The target is a MarR family protein from Halobacteria, one of a family best known as DNA-binding transcriptional regulators. The site combines helical surface with a neighbouring pair of strands and the loop between them, and the binder is an antibody Fv. All structures and binding outcomes here are computed predictions, and none comes from an assay.

Target sequence: MTEQRESRHDEGATADRATDVLSELGHETDREILMILVAESPLHIMDIARTADRHPITIDQTCARLYEHGQIHPVGRGLYEITDDGKRRIGDDSET

Starting Fv: VH: EVQLVQSGAEVKKPGESLKISCKGSGYTITNEQIGWVRQMPGKGLEWMGDIYPGTGGSTYSEKFKVQVTISADKSISTAYLQWSSLKASDTAMYYCARTKLGPLSFYSGELDYWGQGTLVTVSS VL: DIVMTQTPLSLSVTPGQPASISCRSSQSVLDFYGIYLLHWYLQKPGQSPQLLIYKASNRKSGVPDRFSGSGSGTDFTLKISRVEAEDVGVYYCSQDLHPELTFGQGTKVEIK

The two are predicted to dock like this:
């Protein structure tokens, strides 16, 4: 994290910069959840939250977004599995 | 207006296979789960498992996961409960019920609509 | 596994009198949104179960207001303010905090 505060953007004090910061935070949590689900799938959101050491509400909201984008899908109550699209997103390395 | 209609009563012998059905109407079946609940004669309710027909993903109670198969055909809004080899101890009433899903992924599992039940009698 | 324990297991009530049924969980049934995943069902004689109360205190649409649910922690109560003949049957509590959905043993309510 410290070596790469990935997705950080310069401040511009505009709506675009606020949007960029939120997008950056979303990308970090998205990637974190997808990496957890690549390693072990399916998982319940409480197990994901424990593994990620993040608040369950944050995990729940992120899972909803990932599902909406087709990167995970539900296989039970609060139980998610990564899709091929989700695996591609993780395998698609960002430029350093 | 939500309705779950189950297949009719069955009288079977030990060792026979069986597949019972639960057809949902009045809602979009791919948006909700269908759970199966067993009630042995004179006994309480036991959750057996559920299925998310949208993906085919199913979850089983540890007690039942090797005894039954839960499946669905979303094209006809139908969930199934299946045995490959019935035992006399499988004699029970079997209910399907819709598991209401919340707007977020941490779902409540209240069973808000129930089928009429399918009585399965397995006797030698 | 979360065990749900109901008391009493049988209750005989004079028509018009109140009834109270207790449900205790072996662990918390609170989700991360602060919602108790605790529900109540009634199975009338010869019928399928029907949902009465969900998330501890919410009446399902069409359920008479003489039914109320309350509780917190691991202790929950279903109350019927004035029992009527149509209220006879077996009452079940349930929880659905992952991984298992479990029911209490049931409380049979009879008119006497």
């Amino acid at each position: 994290m410290t070596e790469q505060r990935e997705s950080r953007h310069d401040e511009g004090a505009t709506a675009d910069r606020a949007t960029d910061v939120l997008s950056e935070l979303g990308h970090e949590t998205d990637r974190e959840i997808l990496m957890i689900l690549v390693a072990e799938s399916p998982l319940h959101i409480m197990d994901i939250a424990r593994t990620a050491d993040r608040h369950p509400i944050t995990i729940d909201q992120t899972c909803a977004r990932l599902y909406e984008h087709g990167q995970i899908h539900p296989v039970g109550r609060g139980l998610y599995e990564i899709t091929d699209d989700g695996k591609r997103r993780i395998g698609d390395d960002s430029e350093t | 207006e939500v309705q779950l209609v189950q297949s009719g009563a069955e009288v079977k012998k030990p060792g026979e296979s069986l597949k019972i059905s639960c057809k949902g109407s009045g809602y979009t079946i791919t948006n909700e789960q269908i759970g199966w609940v067993r009630q042995m004669p004179g006994k309480g309710l036991e959750w057996m498992g559920d299925i998310y027909p949208g993906t085919g993903g199913s979850t089983y109670s540890e007690k039942f996961k090797v005894q039954v198969t839960i499946s669905a055909d979303k094209s006809i809004s139908t969930a199934y409960l299946q045995w490959s080899s019935l035992k006399a101890s499988d004699t029970a009433m079997y209910y399907c019920a819709r598991t209401k899903l919340g707007p977020l992924s941490f779902y409540s599992g209240e069973l808000d609509y129930w089928g009429q039940g399918t009585l399965v009698t397995v006797s030698s | 596994d979360i065990v749900m324990t109901q008391t009493p297991l049988s209750l005989s009530v004079t028509p018009g009198q109140p009834a109270s049924i207790s449900c205790r969980s072996s662990q918390s049934v609170l989700d991360f949104y602060g919602i108790y995943l605790l529900h109540w069902y009634l199975q009338k004689p010869g019928q399928s179960p029907q949902l009465l109360i969900y998330k501890a205190s919410n009446r399902k649409s069409g359920v008479p207001d003489r039914f109320s649910g309350s509780g917190s922690g691991t202790d929950f109560t279903l109350k019927i303010s004035r029992v009527e003949a149509e209220d006879v049957g077996v009452y079940y509590c349930s929880q659905d905090l992952h991984p298992e959905l479990t029911f209490g043993q049931g409380t049979k309510v009879e008119i006497k």

Numbering runs sequentially along each chain, with no antibody scheme. Binder residues are always marked heavy or light, and all others belong to the target.

At the start, the loop residue Arg77 forms salt bridges with heavy Asp50 and light Asp96. CDR-H2 lies against the strand at His73 and Pro74. On the helical side, light Phe32 covers Met46, Pro56 and Ile57, while light Tyr33 hydrogen-bonds to Asp60. Each design below is built on the best design so far and compared with it.

The first design makes heavy T99V in CDR-H3, where the threonine only grazes Arg77. Against the starting Fv, the predicted binding advantage goes to the variant, and the change is kept. Valine hardly touches Arg77 either, but the pose shifts. Heavy Phe106 leaves Met46 for Tyr67 and Tyr80, heavy Tyr52 gains a hydrogen bond to Tyr67, and heavy Gln33 eases off Gly76. The benefit of swapping a hydroxyl for a methyl probably comes through this reseating.

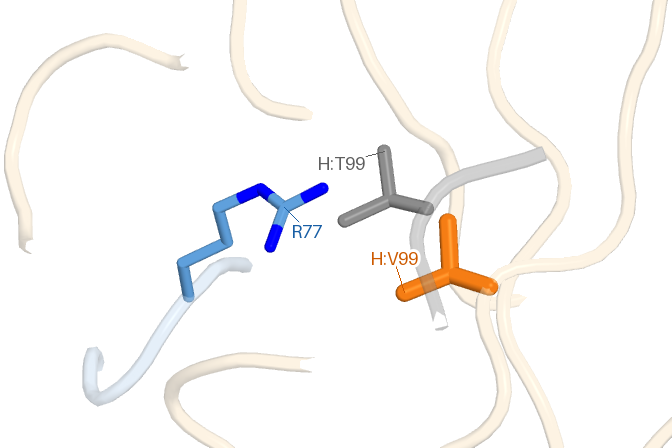
Heavy T99V beside Arg77, with the old side chain in gray, the new one in orange and the target's residues in blue. Here and below, any dashes link polar atoms that lie close in one sampled model; the discussion ignores those that don't recur across predictions.

Next come heavy L104G and light L101Y, replacing leucines that brush Asp60 and Arg77 respectively. With these changes, the best design so far is predicted to be outperformed, so both carry forward. Light Tyr101 packs against Arg77, and heavy Gly104 sits lightly by Ala64 and Tyr80. An aromatic ring is a good partner for arginine's flat, charged end, which may outweigh the hydrogen bonds lost from heavy Tyr52 to Tyr67 and from heavy Ser58 to Val75. The glycine could contribute too.

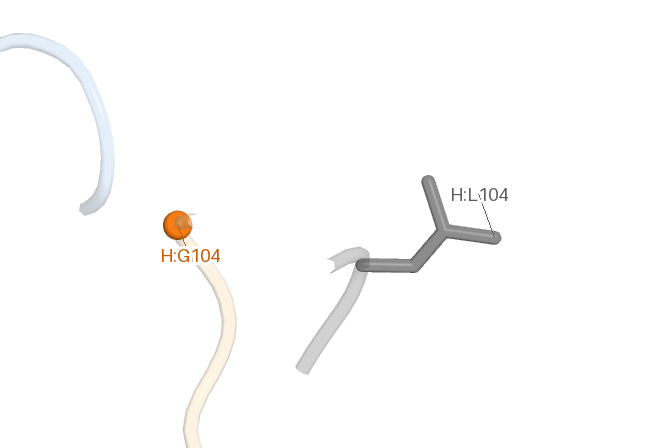
Heavy L104G, with the old binder laid onto the new pose and no target residue near enough to draw.

In CDR-H2, heavy Y52F and T55S alter a tyrosine resting on Pro74 and a threonine that contacts His73 and hydrogen-bonds to the Pro74 backbone. For this binder, the pair helps predicted binding and is retained. Serine preserves the threonine's contacts, while phenylalanine extends along Pro74, Val75 and Gly76. Without its hydroxyl, the ring may settle more closely on the strand, though neither change is tested alone.

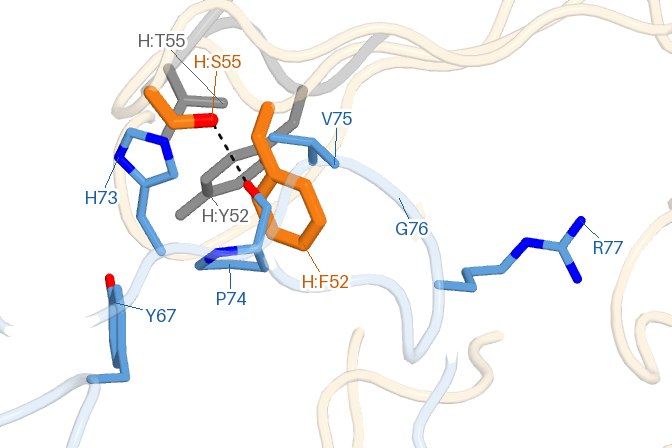
Heavy Y52F and T55S with Tyr67 and the target stretch from His73 to Arg77.

Another design combines heavy G57K, S105G and F106L. The glycine and serine skim Val75 and Asp60 respectively, while the phenylalanine lies against Tyr67 and Tyr80 and pairs its backbone with that of Gly78. In modelled binding, the advantage stays with the best design so far. Lysine contacts Val75 and makes a salt bridge with Glu81, and leucine keeps the backbone bond but trades Tyr80 for Pro74. Meanwhile, heavy Asp50 loses its bridge to Arg77 and heavy Ser55 its bond to Pro74. The new charge pair apparently cannot make up for these losses.

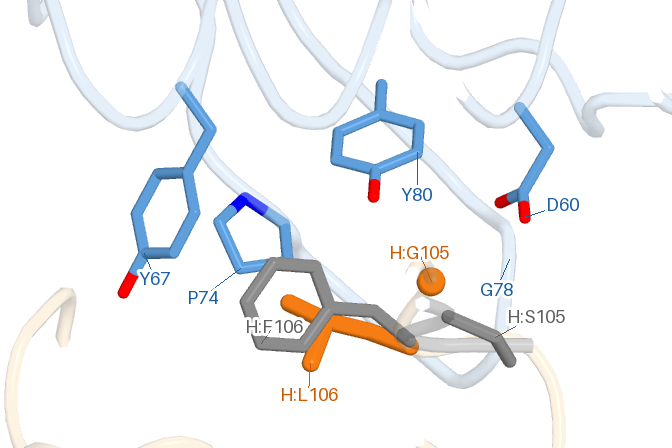
Heavy F106L and S105G among Asp60, Tyr67, Pro74, Gly78 and Tyr80.

Heavy S108A and light L97E replace residues on the fringe of Arg77. If they go ahead, the best design so far is expected to remain much the better binder. Neither new residue holds a steady contact, heavy Phe52 comes off Val75, and the backbone of light Asp96 loses its hydrogen bond to Arg77. The original residues may help shape the loops around the arginine, and a nearby acid does not automatically pair with it.

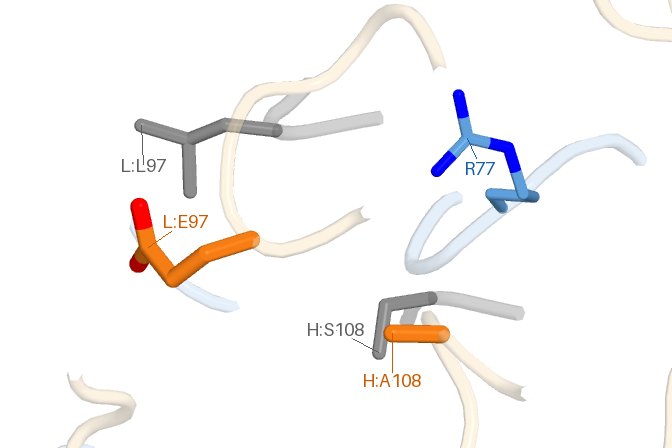
Heavy S108A and light L97E, shown with Arg77.

Heavy F106I and S108D revisit the ring on Tyr67 and Tyr80 and the serine beside Arg77. Together they greatly hinder predicted binding. Isoleucine sits on Ile45 and Asp60 instead, without the Gly78 backbone bond, and aspartate forms no salt bridge. Light Phe32 slips off Ile45 and Asp60, and light Asp96 again loses its backbone bond. A branched aliphatic side chain may be unable to hold CDR-H3 where the ring does.

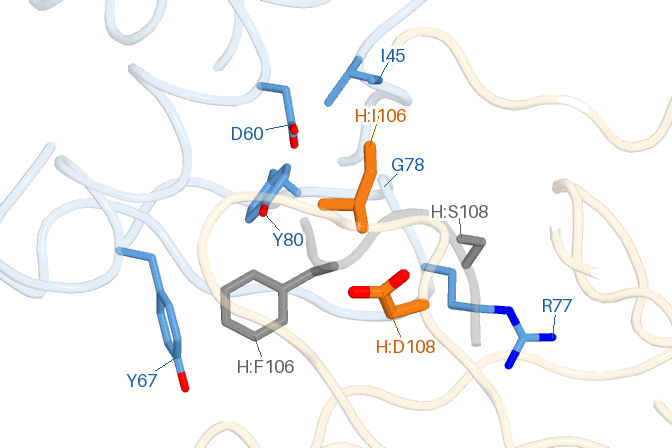
Heavy F106I and S108D with Ile45, Asp60, Tyr67, Arg77, Gly78 and Tyr80.

The same ring is replaced in a design with heavy F106M, heavy G109D and light L97G, the latter two at positions in slight contact with Arg77. The computed comparison favors the best design so far by a wide margin. Heavy Asp109 does form a salt bridge with Arg77, but methionine moves to Ile45 and Asp60, light Gly97 has no stable contact, and the light Asp96 backbone bond disappears. Again, an added charge pair seems insufficient when the surrounding fit is disturbed.

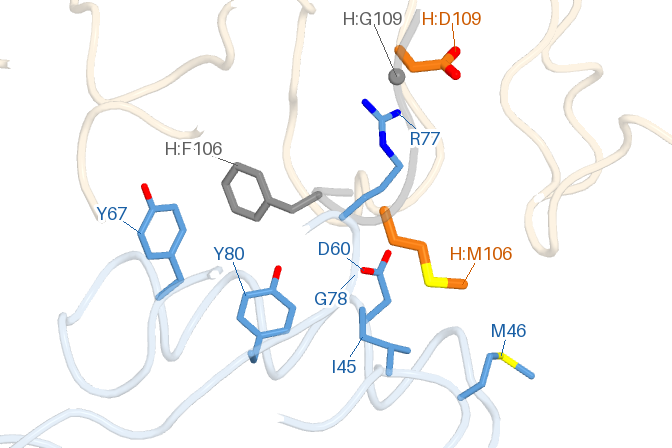
Heavy F106M and G109D with Ile45, Met46, Asp60, Tyr67, Arg77, Gly78 and Tyr80.

Heavy F106W and S108W put tryptophans in place of the ring on Tyr67 and Tyr80 and the serine grazing Arg77. With both made, the best design so far is still predicted to bind far better. Heavy Trp106 retains the old contacts and adds Pro74, while heavy Trp108 scarcely reaches Arg77. Apart from another loss of the light Asp96 backbone bond, the contacts do little to explain so large a drop. Crowding within the loop is one possibility.

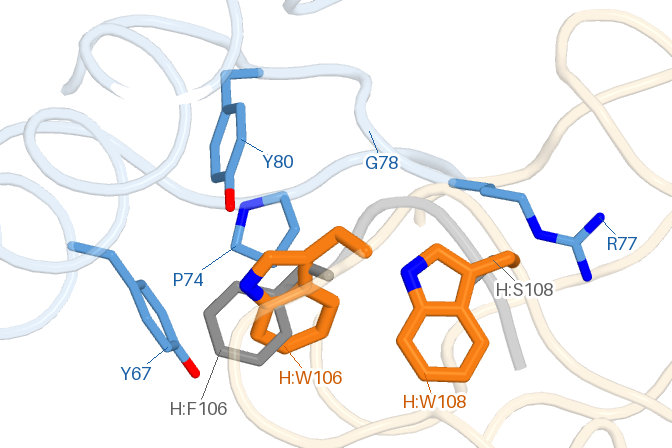
Heavy F106W and S108W near Tyr67, Pro74, Arg77, Gly78 and Tyr80.

Heavy Y107E is a single change to a tyrosine in glancing contact with Ile45, Asp60, Arg77 and Gly78. It severely hinders modelled binding. Glutamate retains only a faint contact with Arg77. The tyrosine may fill space between helix and loop, and a negative charge could be unwelcome near Asp60. Light contact evidently does not mean a residue is free to change.

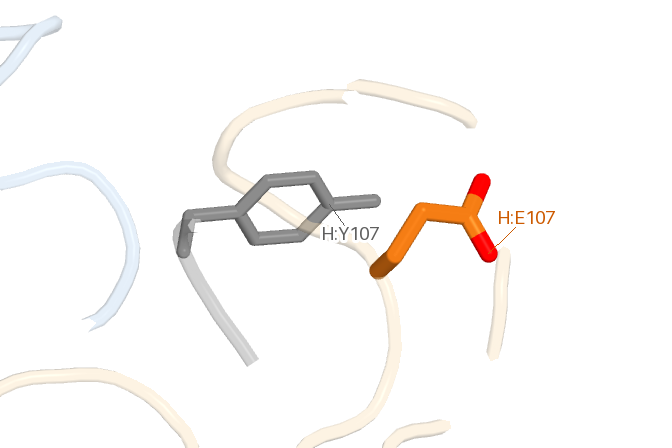
Heavy Y107E, with the old binder overlaid on the new pose and no target residue within drawing range.

Heavy Y107V changes that tyrosine alongside heavy F52R, which replaces the ring along Pro74, Val75 and Gly76. The predicted advantage lies heavily with the best design so far. The variant cannot be placed reliably on the target, so there are no new contacts to interpret. Removing both rings and putting a positive charge near Arg77 are plausible causes.

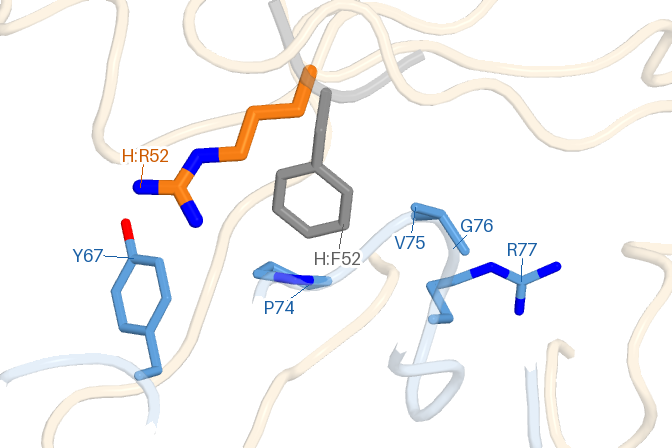
Heavy F52R, with the variant laid onto the earlier pose beside Tyr67, Pro74, Val75, Gly76 and Arg77.

Heavy F52Y and light L101Y's reversal, light Y101L, restore starting residues where rings now lie on the Pro74 strand and on Arg77. If both go ahead, the best design so far is expected to be the far stronger binder. Heavy Tyr52 covers only Pro74, light Leu101 makes little contact with Arg77, and the light Asp96 backbone bond is lost. This suggests that at least one of the replaced rings contributes to the earlier gains.

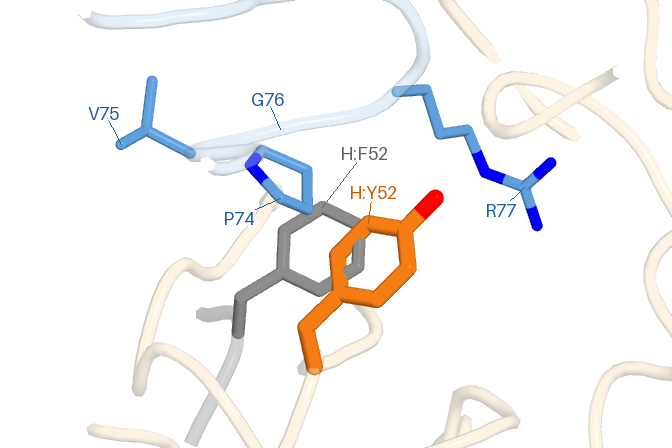
Heavy F52Y against Pro74, Val75, Gly76 and Arg77.

Heavy Q33M and light D96E alter a glutamine skimming Gly76 and Arg77 and the aspartate whose backbone bonds to Arg77. The pair helps predicted binding, and both changes stay. Methionine packs against Gly76 and Arg77, and glutamate forms a salt bridge with the arginine. Heavy Val99 also closes onto Arg77, and the backbone of heavy Gly109 hydrogen-bonds to it. A flexible nonpolar side chain and a longer acid likely suit both parts of arginine, its hydrocarbon stem and its charged tip.

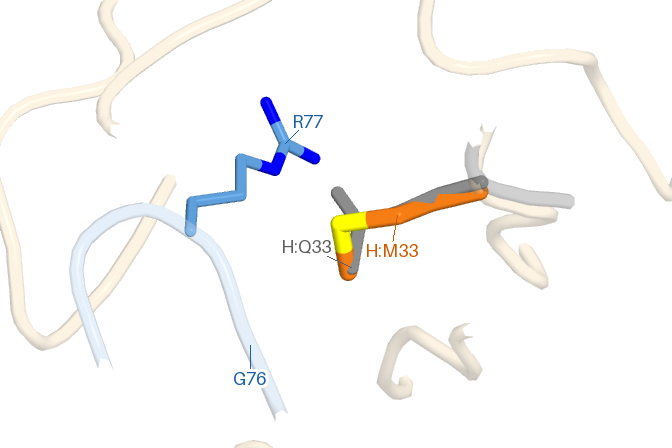
Heavy Q33M next to Gly76 and Arg77.

The next design has heavy L101F, heavy L111F and light L37Q. Of these leucines, only heavy Leu111 has a consistent contact, a slight one with Arg77. In computed binding the variant has the advantage, and all three changes carry forward. Heavy Phe101 now lies against Arg77, heavy Phe111 remains marginal, and light Gln37 stays clear of the target. Heavy Met33 gains Pro74, while light His98 leaves His44 and Leu79. The new ring on the arginine is an appealing explanation, but its effect is not isolated.

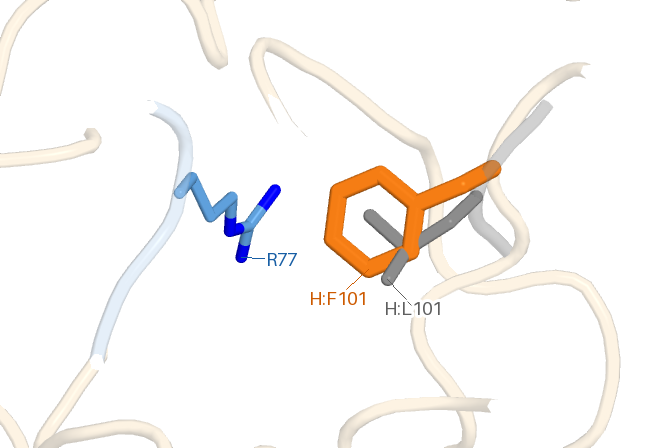
Heavy L101F, shown with Arg77.

Heavy V99T and light Y33N replace a valine packed against Arg77 and a tyrosine that covers Ile57 and Asp60 and hydrogen-bonds to the latter. With these made, the best design so far is predicted to remain far ahead. No dependable pose emerges. Asparagine may be too short to do the tyrosine's job, and threonine undoes an earlier gain, so either could be responsible.

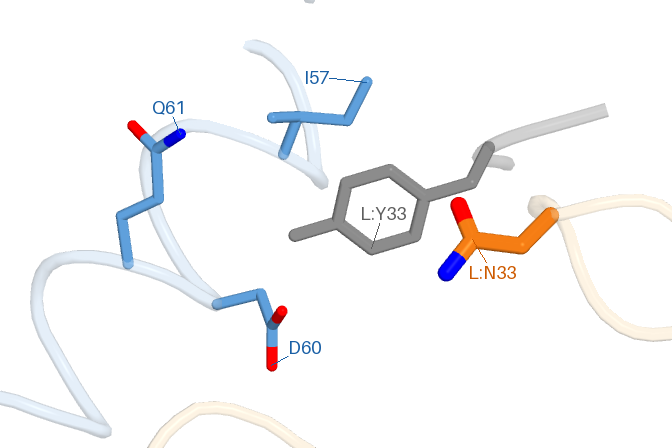
Light Y33N with Ile57, Asp60 and Gln61.

Heavy I29F changes a CDR-H1 residue with no persistent target contact. For this binder, it is predicted to be about neutral and is not kept. Phenylalanine does not engage the target either, which probably explains the tie.

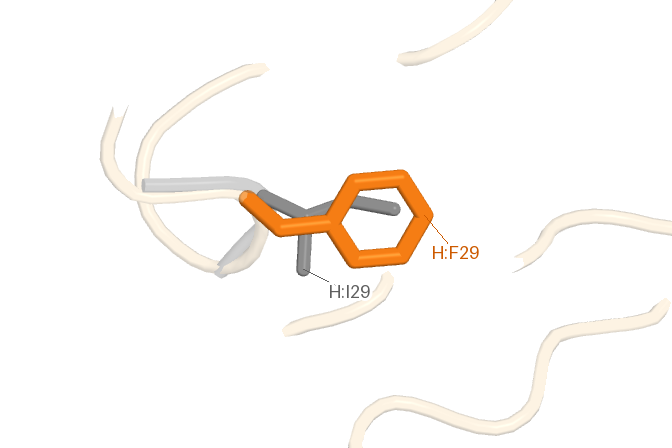
Heavy I29F, with no target residue close enough to show.

Heavy M33Q and light Y101L replace the methionine on Pro74, Gly76 and Arg77 and the tyrosine on Arg77. The modelled advantage goes to the best design so far, and it is large. Leucine still packs against Arg77, but glutamine only grazes it. Heavy Val99 and heavy Phe101 lose their packing there too, and heavy Ser105 loses a hydrogen bond to Asp60. The residues around the arginine appear to support one another.

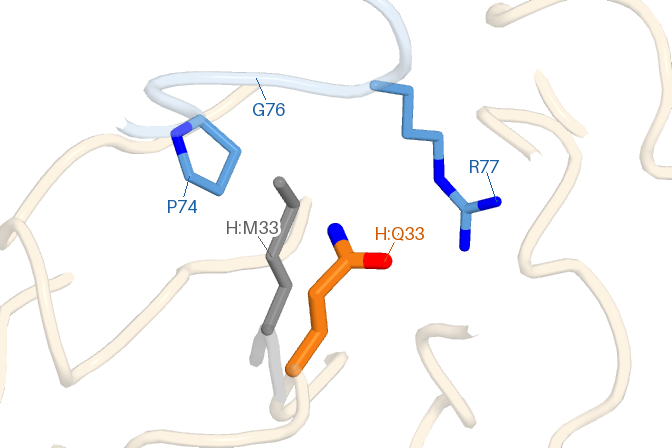
Heavy M33Q beside Pro74, Gly76 and Arg77.

Heavy F106R, heavy F111Y and light Y33F come together. Beforehand, heavy Phe106 rests on Tyr67 and Pro74, with its backbone bonded to Gly78 and Tyr80. Heavy Phe111 brushes Arg77, and light Tyr33 covers Ile57 and bonds to Asp60. If these changes go ahead, the best design so far is expected to bind much better than the variant. The pose shifts, leaving heavy Arg106 loosely by Asp60 and Gln61, and light Phe33 on Ile45 and Asp60 without a hydrogen bond. Heavy Tyr111 bonds to Arg77, among other new contacts, but heavy Met33 and heavy Phe101 no longer pack against it. The gains probably fail to offset the lost packing.

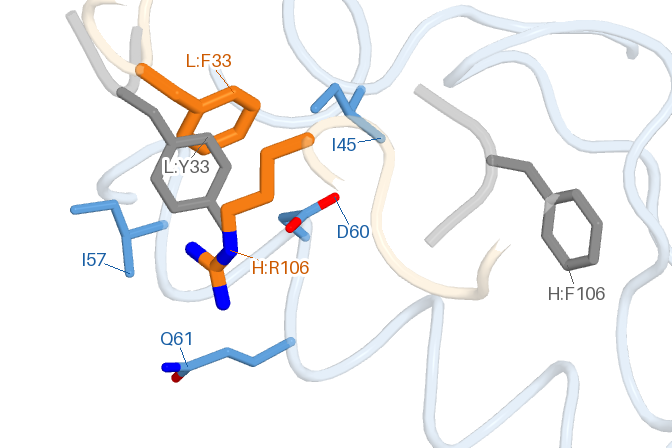
Heavy F106R and light Y33F with Ile45, Ile57, Asp60 and Gln61, the old binder laid onto the new pose.

The best design overall carries heavy Q33M, Y52F, T55S, T99V, L101F, L104G and L111F, plus light L37Q, D96E and L101Y. It is predicted to bind far better than the starting Fv, and its modelled interface is confident.

Final Fv: VH: EVQLVQSGAEVKKPGESLKISCKGSGYTITNEMIGWVRQMPGKGLEWMGDIFPGSGGSTYSEKFKVQVTISADKSISTAYLQWSSLKASDTAMYYCARVKFGPGSFYSGEFDYWGQGTLVTVSS VL: DIVMTQTPLSLSVTPGQPASISCRSSQSVLDFYGIYQLHWYLQKPGQSPQLLIYKASNRKSGVPDRFSGSGSGTDFTLKISRVEAEDVGVYYCSQELHPEYTFGQGTKVEIK

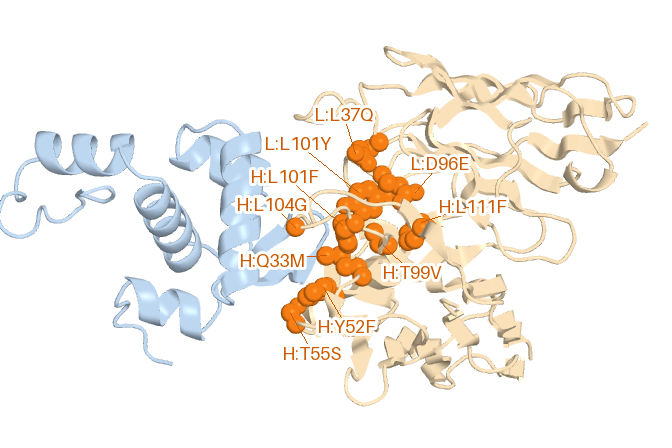
The whole final complex, with the target in pale blue, the binder in pale orange and side chains that differ from the start as orange spheres.

What the predictions favor most is an enclosure for Arg77. Acids at heavy 50 and light 96 meet its charge, while heavy Met33, heavy Val99 and aromatic rings at heavy 101 and light 101 pack around it. Along the strand, they favor phenylalanine at heavy 52 on Pro74 and a small hydroxyl side chain at heavy 55 to bond with the proline's backbone. Heavy Phe106 holds Tyr67 and Pro74 and pairs its backbone with Gly78. The helical side is carried by light Phe32, light Tyr33 and heavy Tyr107, with light Tyr33 and heavy Ser105 hydrogen-bonding to Asp60.

The predictions argue against glutamate at heavy 107, against stripping the packing from Arg77, and against adding salt bridges at the expense of existing contacts. Every design that replaces heavy Phe106, heavy Ser108, light Tyr33 or light Leu97 also fares worse. Those changes always come with others, so the individual blame is uncertain, but the predictions favor leaving these residues in place.